Scientist: Let's start with the target, a WXG100 family type VII secretion protein from Microbacteriaceae. Its sequence, possibly one domain of the whole, is: MTGQLGMIPDEVDELATQLDGKAGDLDTVLTTLTTKLQSTTWVGADYNRFEEQWTGTIAQNLRNAAEQMRTAASAAREDAENQRIASS

Scientist: The binder is a nanobody, numbered straight along the chain rather than by an antibody scheme: QVQLVESGGGLVQPGGSLRLSCAASGITGTIIVMGWYRQAPGKQRELVARSIPEGRTAYADSVKGRFTISRDNDKSTVYLQMNSLKPEDTAVYYCNILHYQIGARYVEFSWGQGTQVTVSS

Predicted complex (target, then binder):
């Protein structure tokens, strides 16, 4: 009976949990590298350019990726729950 | 919410001195780094001085020997003592902190509104 679904809801929930976990890993990367950059003894024009690239582009891309993974996890959980309801 | 209030800017003659202050409020966690940046009209913002963990400091070459950063952790305040000021030091000076609020997912920057320093006769 359950084997004819387009998904197995518990496995989709496990995927969503991994997406949330990896989004948390991106938060850690962001914190670790931003703290290291700001704690490194480095000044001058090259530093100013690197810091602008980091804060204006790289860090923002990491934040966006983590948010997208969390949004995908929420969507996957919603789909799994909808499948459970339809199959009940 | 985190707020940074700069003070101490103004008009000063070449060779003069100013002391900038920046008080942080609304901090619920840890301030990691405090620093001063400046931006002159038509130029990109540049790091001037930074107070780094473990008592370390960093200074732009153009200000070494003339500027001194210090901090008062009890008041969450960072200072910039500016001596032997030159017309080239004319800019808006911003304080900045890197901090980690309780419950935050990652470290955040916070910026002050800026204080104008003008060095002219």
């Amino acid at each position: 009976m359950t084997g004819q679904l387009g998904m197995i809801p518990d496995e989709v929930d496990e995927l969503a949990t991994q997406l949330d976990g990896k989004a948390g890993d991106l938060d850690t990367v962001l914190t670790t590298l931003t703290t290291k950059l700001q704690s490194t003894t480095w000044v001058g024009a090259d530093y100013n350019r690197f810091e602008e690239q980091w804060t204006g582009t790289i860090a923002q891309n990491l934040r966006n990726a983590a948010e997208q993974m969390r949004t995908a996890a929420s969507a996957a959980r919603e789909d799994a729950e909808n499948q459970r309801i339809a199959s009940s | 919410q985190v707020q940074l209030v700069e003070s101490g800017g103004g008009l000063v003659q070449p060779g003069g001195s100013l002391r900038l202050s920046c008080a942080a409020s609304g901090i619920t966690g840890t301030i990691i780094v405090m620093g001063w940046y400046r931006q002159a009209p038509g130029k990109q913002r540049e790091l001037v001085a930074r107070s780094i963990p473990e008592g370390r400091t960093a200074y732009a070459d153009s200000v070494k020997g003339r500027f001194t950063i210090s901090r008062d952790n009890d008041k969450s305040t960072v200072y910039l003592q500016m001596n032997s000021l030159k017309p080239e030091d004319t800019a808006v000076y911003y304080c900045n902190i890197l901090h980690y609020q309780i419950g935050a997912r990652y470290v955040e920057f916070s910026w002050g509104q800026g204080t104008q320093v003008t060095v002219s006769s």

Scientist: How does it sit?

Colleague: It lies across helical surface and a short loop of the target, residues 41 to 43. From CDR3, the binder's L98 and F109 rest against the target's T34 and Q38, with F109 also reaching T55. V107 lies beside T31 and T34, Y106 meets L30 and R63, and R105 lies along R70 despite the like charge. In CDR2, R50 forms a salt bridge with the target's E51 and hydrogen bonds to Q38 and Y47, I52 touches S39, and R56 hydrogen-bonds to T41 and the backbone of S39. V33 in CDR1 touches Q38, while framework residues Y37 and L47 add contacts around E51, Y47, N48 and V43. The structures and the outcomes we discuss are all computed predictions, not laboratory measurements.

Scientist: Take V107P first. V107 is in CDR3, where its backbone hydrogen-bonds to the target's T31 and its side chain lies against T31 and T34. What does proline do?

Colleague: The modelled interface deteriorates, so the starting design remains the current lead. The model can't place P107 with confidence. A likely reason is proline's rigid ring, which limits how the backbone can sit and bond.

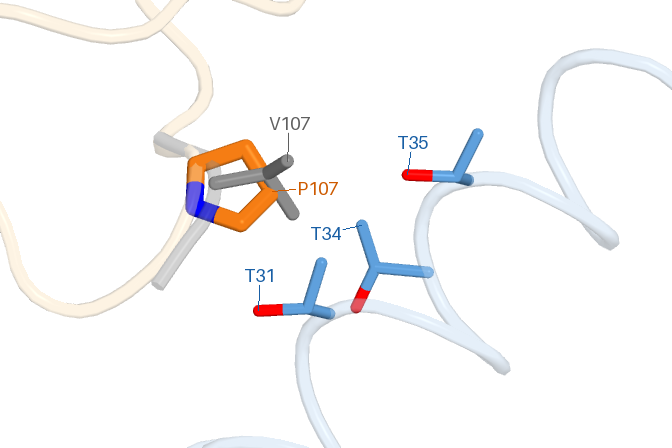
V107P beside the target's T31, T34 and T35, with the old side chain in gray, the new one in orange and the target's residues in blue. Each close-up shows one of several predicted models, with close polar atoms joined by dashes; the description keeps to bonds found in a majority of the models.

Scientist: Next is A58V, in CDR2. The alanine only grazes the target's V43. Does a larger side chain matter there?

Colleague: Here the modelled interface improves, and A58V becomes the current lead. V58 lies loosely near the target's T41, W42 and V43, although the binder's L47 no longer touches V43. The gain probably comes from valine's extra nonpolar surface beside this loop.

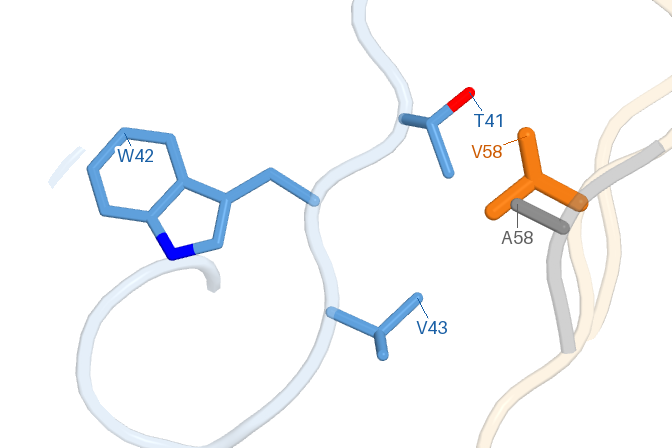
A58V, drawn with the target's T41, W42 and V43.

Scientist: Now V107P again, this time with V58 in place. V107 still has its backbone hydrogen bond to the target's T31 and its contacts with T31 and T34.

Colleague: Again there is deterioration in the modelled interface, and the lead stays put. P107 is placed this time, touching T31, but neither the backbone hydrogen bond nor the T34 contact appears. That fits the idea that proline's constrained backbone is a poor match here.

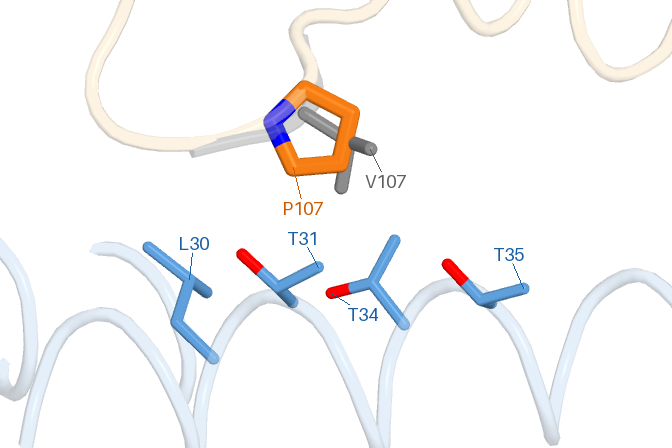
V107P in the A58V design, with the target's L30, T31, T34 and T35.

Scientist: What about I52V? This CDR2 isoleucine sits against the target's S39, and valine is slightly smaller.

Colleague: The modelled interface holds about level, so the swap isn't carried forward. V52 keeps the S39 contact. The two side chains are both nonpolar and close in size, which may be why little changes.

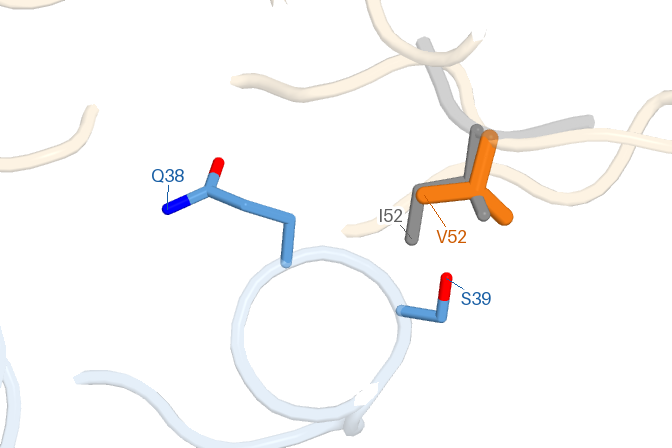
I52V next to the target's Q38 and S39.

Scientist: Then Y106F, which removes only a hydroxyl. In the current lead, this CDR3 tyrosine touches the target's D27, L30 and R63.

Colleague: With phenylalanine the modelled interface deteriorates, and Y106 stays. F106 keeps L30 and R63 but not D27. Nearby, the binder's L98 gains T35 while F109 gives up T34. Perhaps the polar hydroxyl suits a spot with charged D27 and R63 around it.

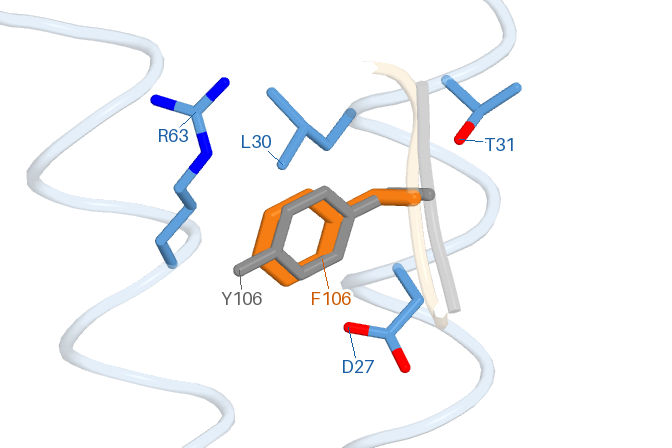
Y106F among the target's D27, L30, T31 and R63.

Scientist: R56K keeps the positive charge. R56, in CDR2, now hydrogen-bonds to the backbone of the target's S39.

Colleague: No real change in the modelled interface, and the lead keeps its arginine. K56 holds the bond to the S39 backbone and adds one to T41. Both side chains are long, positively charged and able to hydrogen-bond, so they may be nearly interchangeable here.

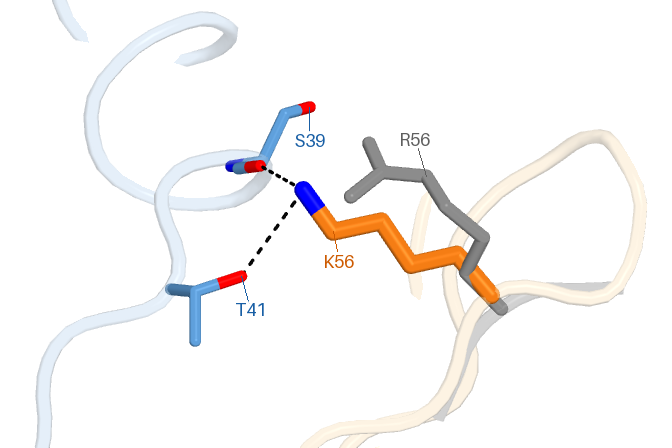
R56K near the target's S39 and T41.

Scientist: R50L does remove a charge. R50, also in CDR2, has its salt bridge with the target's E51, hydrogen bonds to Q38 and Y47, and lies against Q38.

Colleague: The modelled interface deteriorates sharply, and the design is dropped. L50 has no reliable placement. Leucine can't pair with the negative charge of E51, which is the likeliest cause.

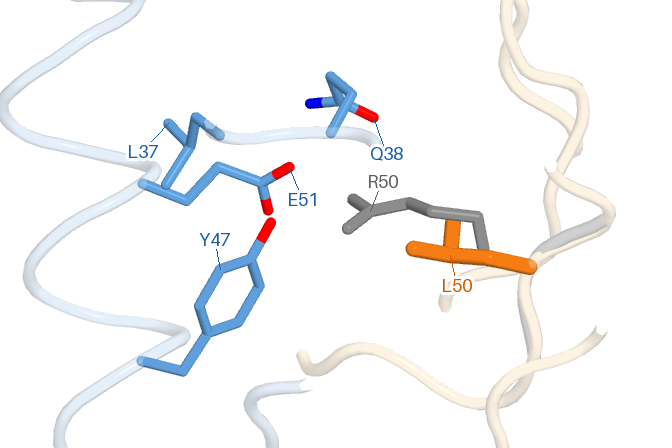
R50L laid onto the earlier design's pose, with the target's L37, Q38, Y47 and E51.

Scientist: In CDR3, L98S swaps a greasy side chain for a small polar one. L98 rests on the target's T34 and Q38.

Colleague: That brings a steep deterioration of the modelled interface, so L98 stays. The position of S98 is left uncertain. Serine is probably too small and too polar to replace leucine's nonpolar surface.

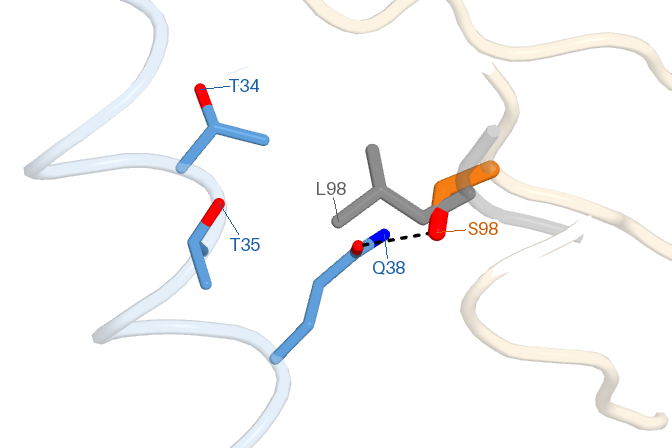
L98S with the target's T34, T35 and Q38.

Scientist: Back at position 50, R50M offers a long, flexible side chain without the charge. The arginine's partners are still the target's E51, Q38 and Y47.

Colleague: Once more the modelled interface deteriorates by a large margin, and the lead is unchanged. The model is unsure where M50 goes. Since methionine has length but no charge, the result points to the positive charge opposite E51 as what counts.

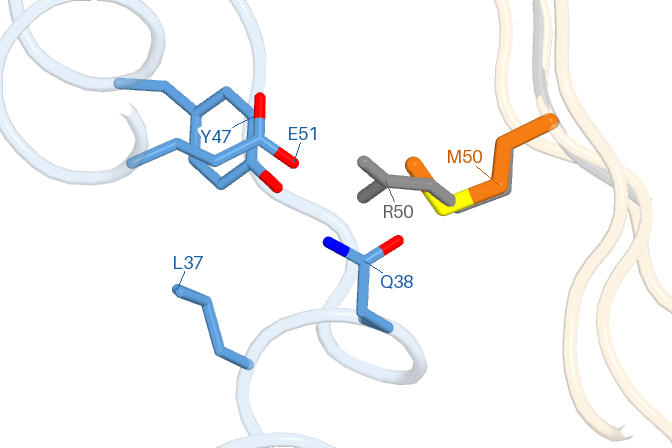
R50M laid onto the earlier design's pose, near the target's L37, Q38, Y47 and E51.

Scientist: Try V107M, then. Methionine leaves the backbone freer than proline does, beside the same T31 and T34 of the target.

Colleague: The modelled interface gets much worse, a large deterioration, and V107 remains. M107 can't be positioned with any certainty. The longer side chain may simply be too big for the space valine fills.

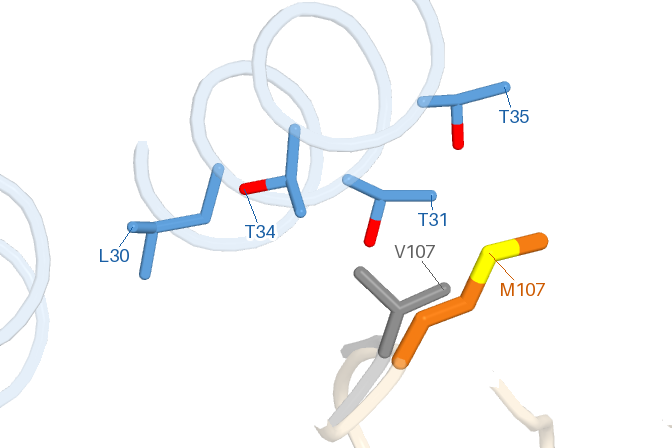
V107M beside the target's L30, T31, T34 and T35.

Scientist: R105S is interesting, because R105 in CDR3 lies against the target's D27 and R70, and R70 carries the same charge. Does removing the arginine relieve that?

Colleague: Relief or not, the modelled interface deteriorates, and R105 is kept. S105 touches D27 and hydrogen-bonds to it, but R70 is no longer among its contacts. Arginine's longer side chain and its attraction to negative D27 may outweigh the cost of sitting near R70.

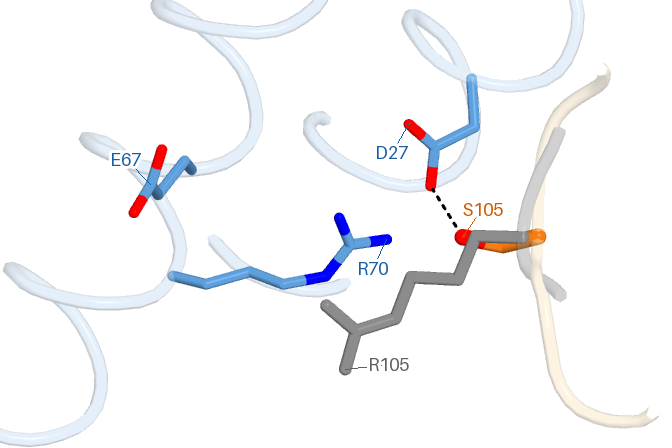
R105S around the target's D27, E67 and R70.

Scientist: I52L keeps position 52 nonpolar but changes its shape. The isoleucine touches the target's S39.

Colleague: It comes out about even for the modelled interface, so isoleucine stays. L52 still meets S39, though the binder's V33 gives up its contact with Q38. As with valine, a similar nonpolar side chain seems to be tolerated.

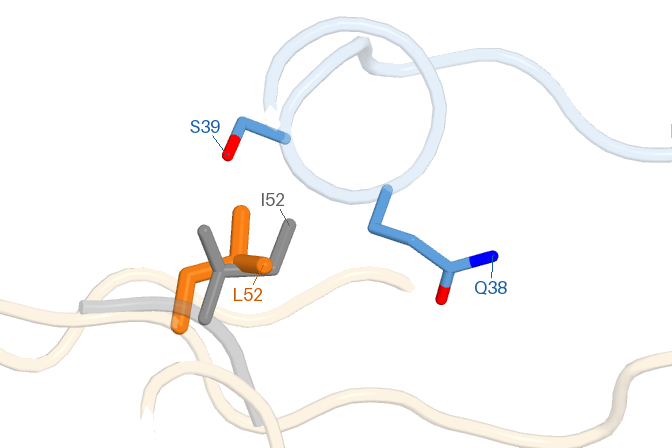
I52L beside the target's Q38 and S39.

Scientist: For Y106I, both the ring and the hydroxyl go. The tyrosine touches the target's D27, L30 and R63.

Colleague: The modelled interface deteriorates here too, and the lead stands. I106 keeps all of those neighbours, and the binder's L98 even gains T35, so the contacts don't explain the result. Like phenylalanine, isoleucine lacks the hydroxyl, which may be the shared weakness.

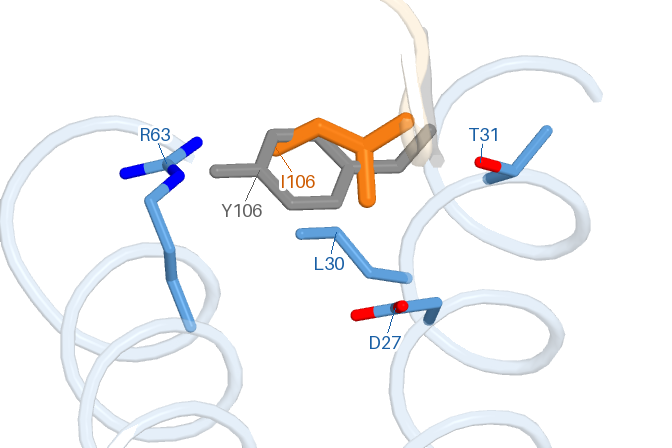
Y106I with the target's D27, L30, T31 and R63.

Scientist: V107L is another bulkier nonpolar choice at 107, facing the target's T31 and T34.

Colleague: Leucine leaves the modelled interface badly deteriorated, and valine holds its place. L107 has no dependable position in the model. As with methionine, excess size is the plausible reason.

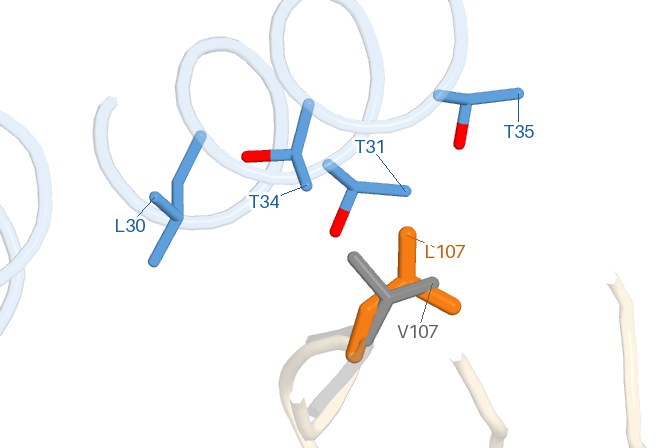
V107L by the target's L30, T31, T34 and T35.

Scientist: F109N replaces a large aromatic in CDR3 with a small polar side chain. F109 lies against the target's T34, Q38 and T55.

Colleague: The modelled interface improves, and the current lead is now A58V+F109N. N109 hydrogen-bonds to Q38, and the binder's L98 picks up T35, while R50 gives up its hydrogen bond to Q38. Phenylalanine's neighbours here are all polar, so asparagine may simply match them better.

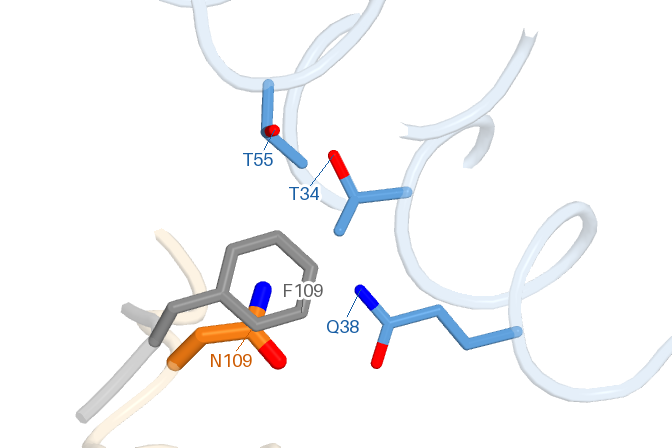
F109N near the target's T34, Q38 and T55.

Scientist: With that in place, consider I52E, which puts a negative charge where isoleucine touches the target's S39.

Colleague: The modelled interface deteriorates severely, and I52 stays. No trustworthy placement emerges for E52. A charged side chain probably fits poorly where nonpolar ones are accepted.

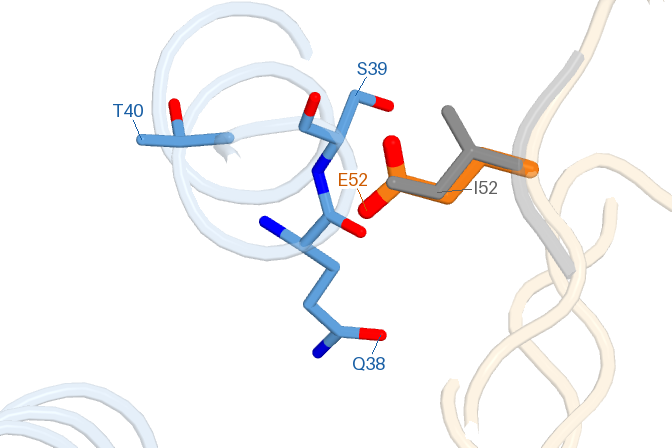
I52E laid onto the earlier design's pose, with the target's Q38, S39 and T40.

Scientist: So which design is best overall?

Colleague: A58V+F109N, whose modelled interface is far better than the starting one, though the model's confidence in it is only moderate. Its sequence is: QVQLVESGGGLVQPGGSLRLSCAASGITGTIIVMGWYRQAPGKQRELVARSIPEGRTVYADSVKGRFTISRDNDKSTVYLQMNSLKPEDTAVYYCNILHYQIGARYVENSWGQGTQVTVSS

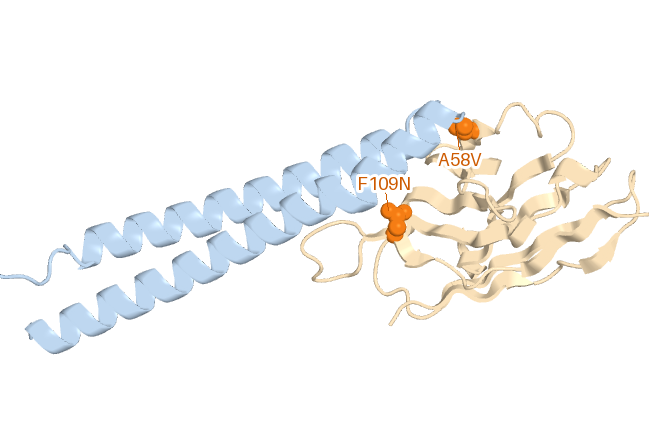
The whole final complex, with the target in pale blue, the binder in pale orange and the side chains that differ from the start as orange spheres.

Scientist: And what does this target want from a binder?

Colleague: The predictions favor a positive charge at binder position 50, facing the target's E51; both uncharged replacements do badly. At 107, beside T31 and T34, they favor valine over proline or anything bulkier. Position 98 seems to need a nonpolar side chain against T34 and Q38, though only serine tests that. Position 106 favors tyrosine among D27, L30 and R63, and 105 favors arginine over serine, even with R70 close by. Position 52, at S39, accepts isoleucine, valine or leucine but not glutamate, and 56 takes arginine or lysine. Valine at 58 helps beside the 41–43 loop, and asparagine at 109 suits Q38, though it is tried only with V58 present. What to avoid is losing the charge at 50, adding one at 52, or crowding 107. Whether any of these designs really binds is still unknown.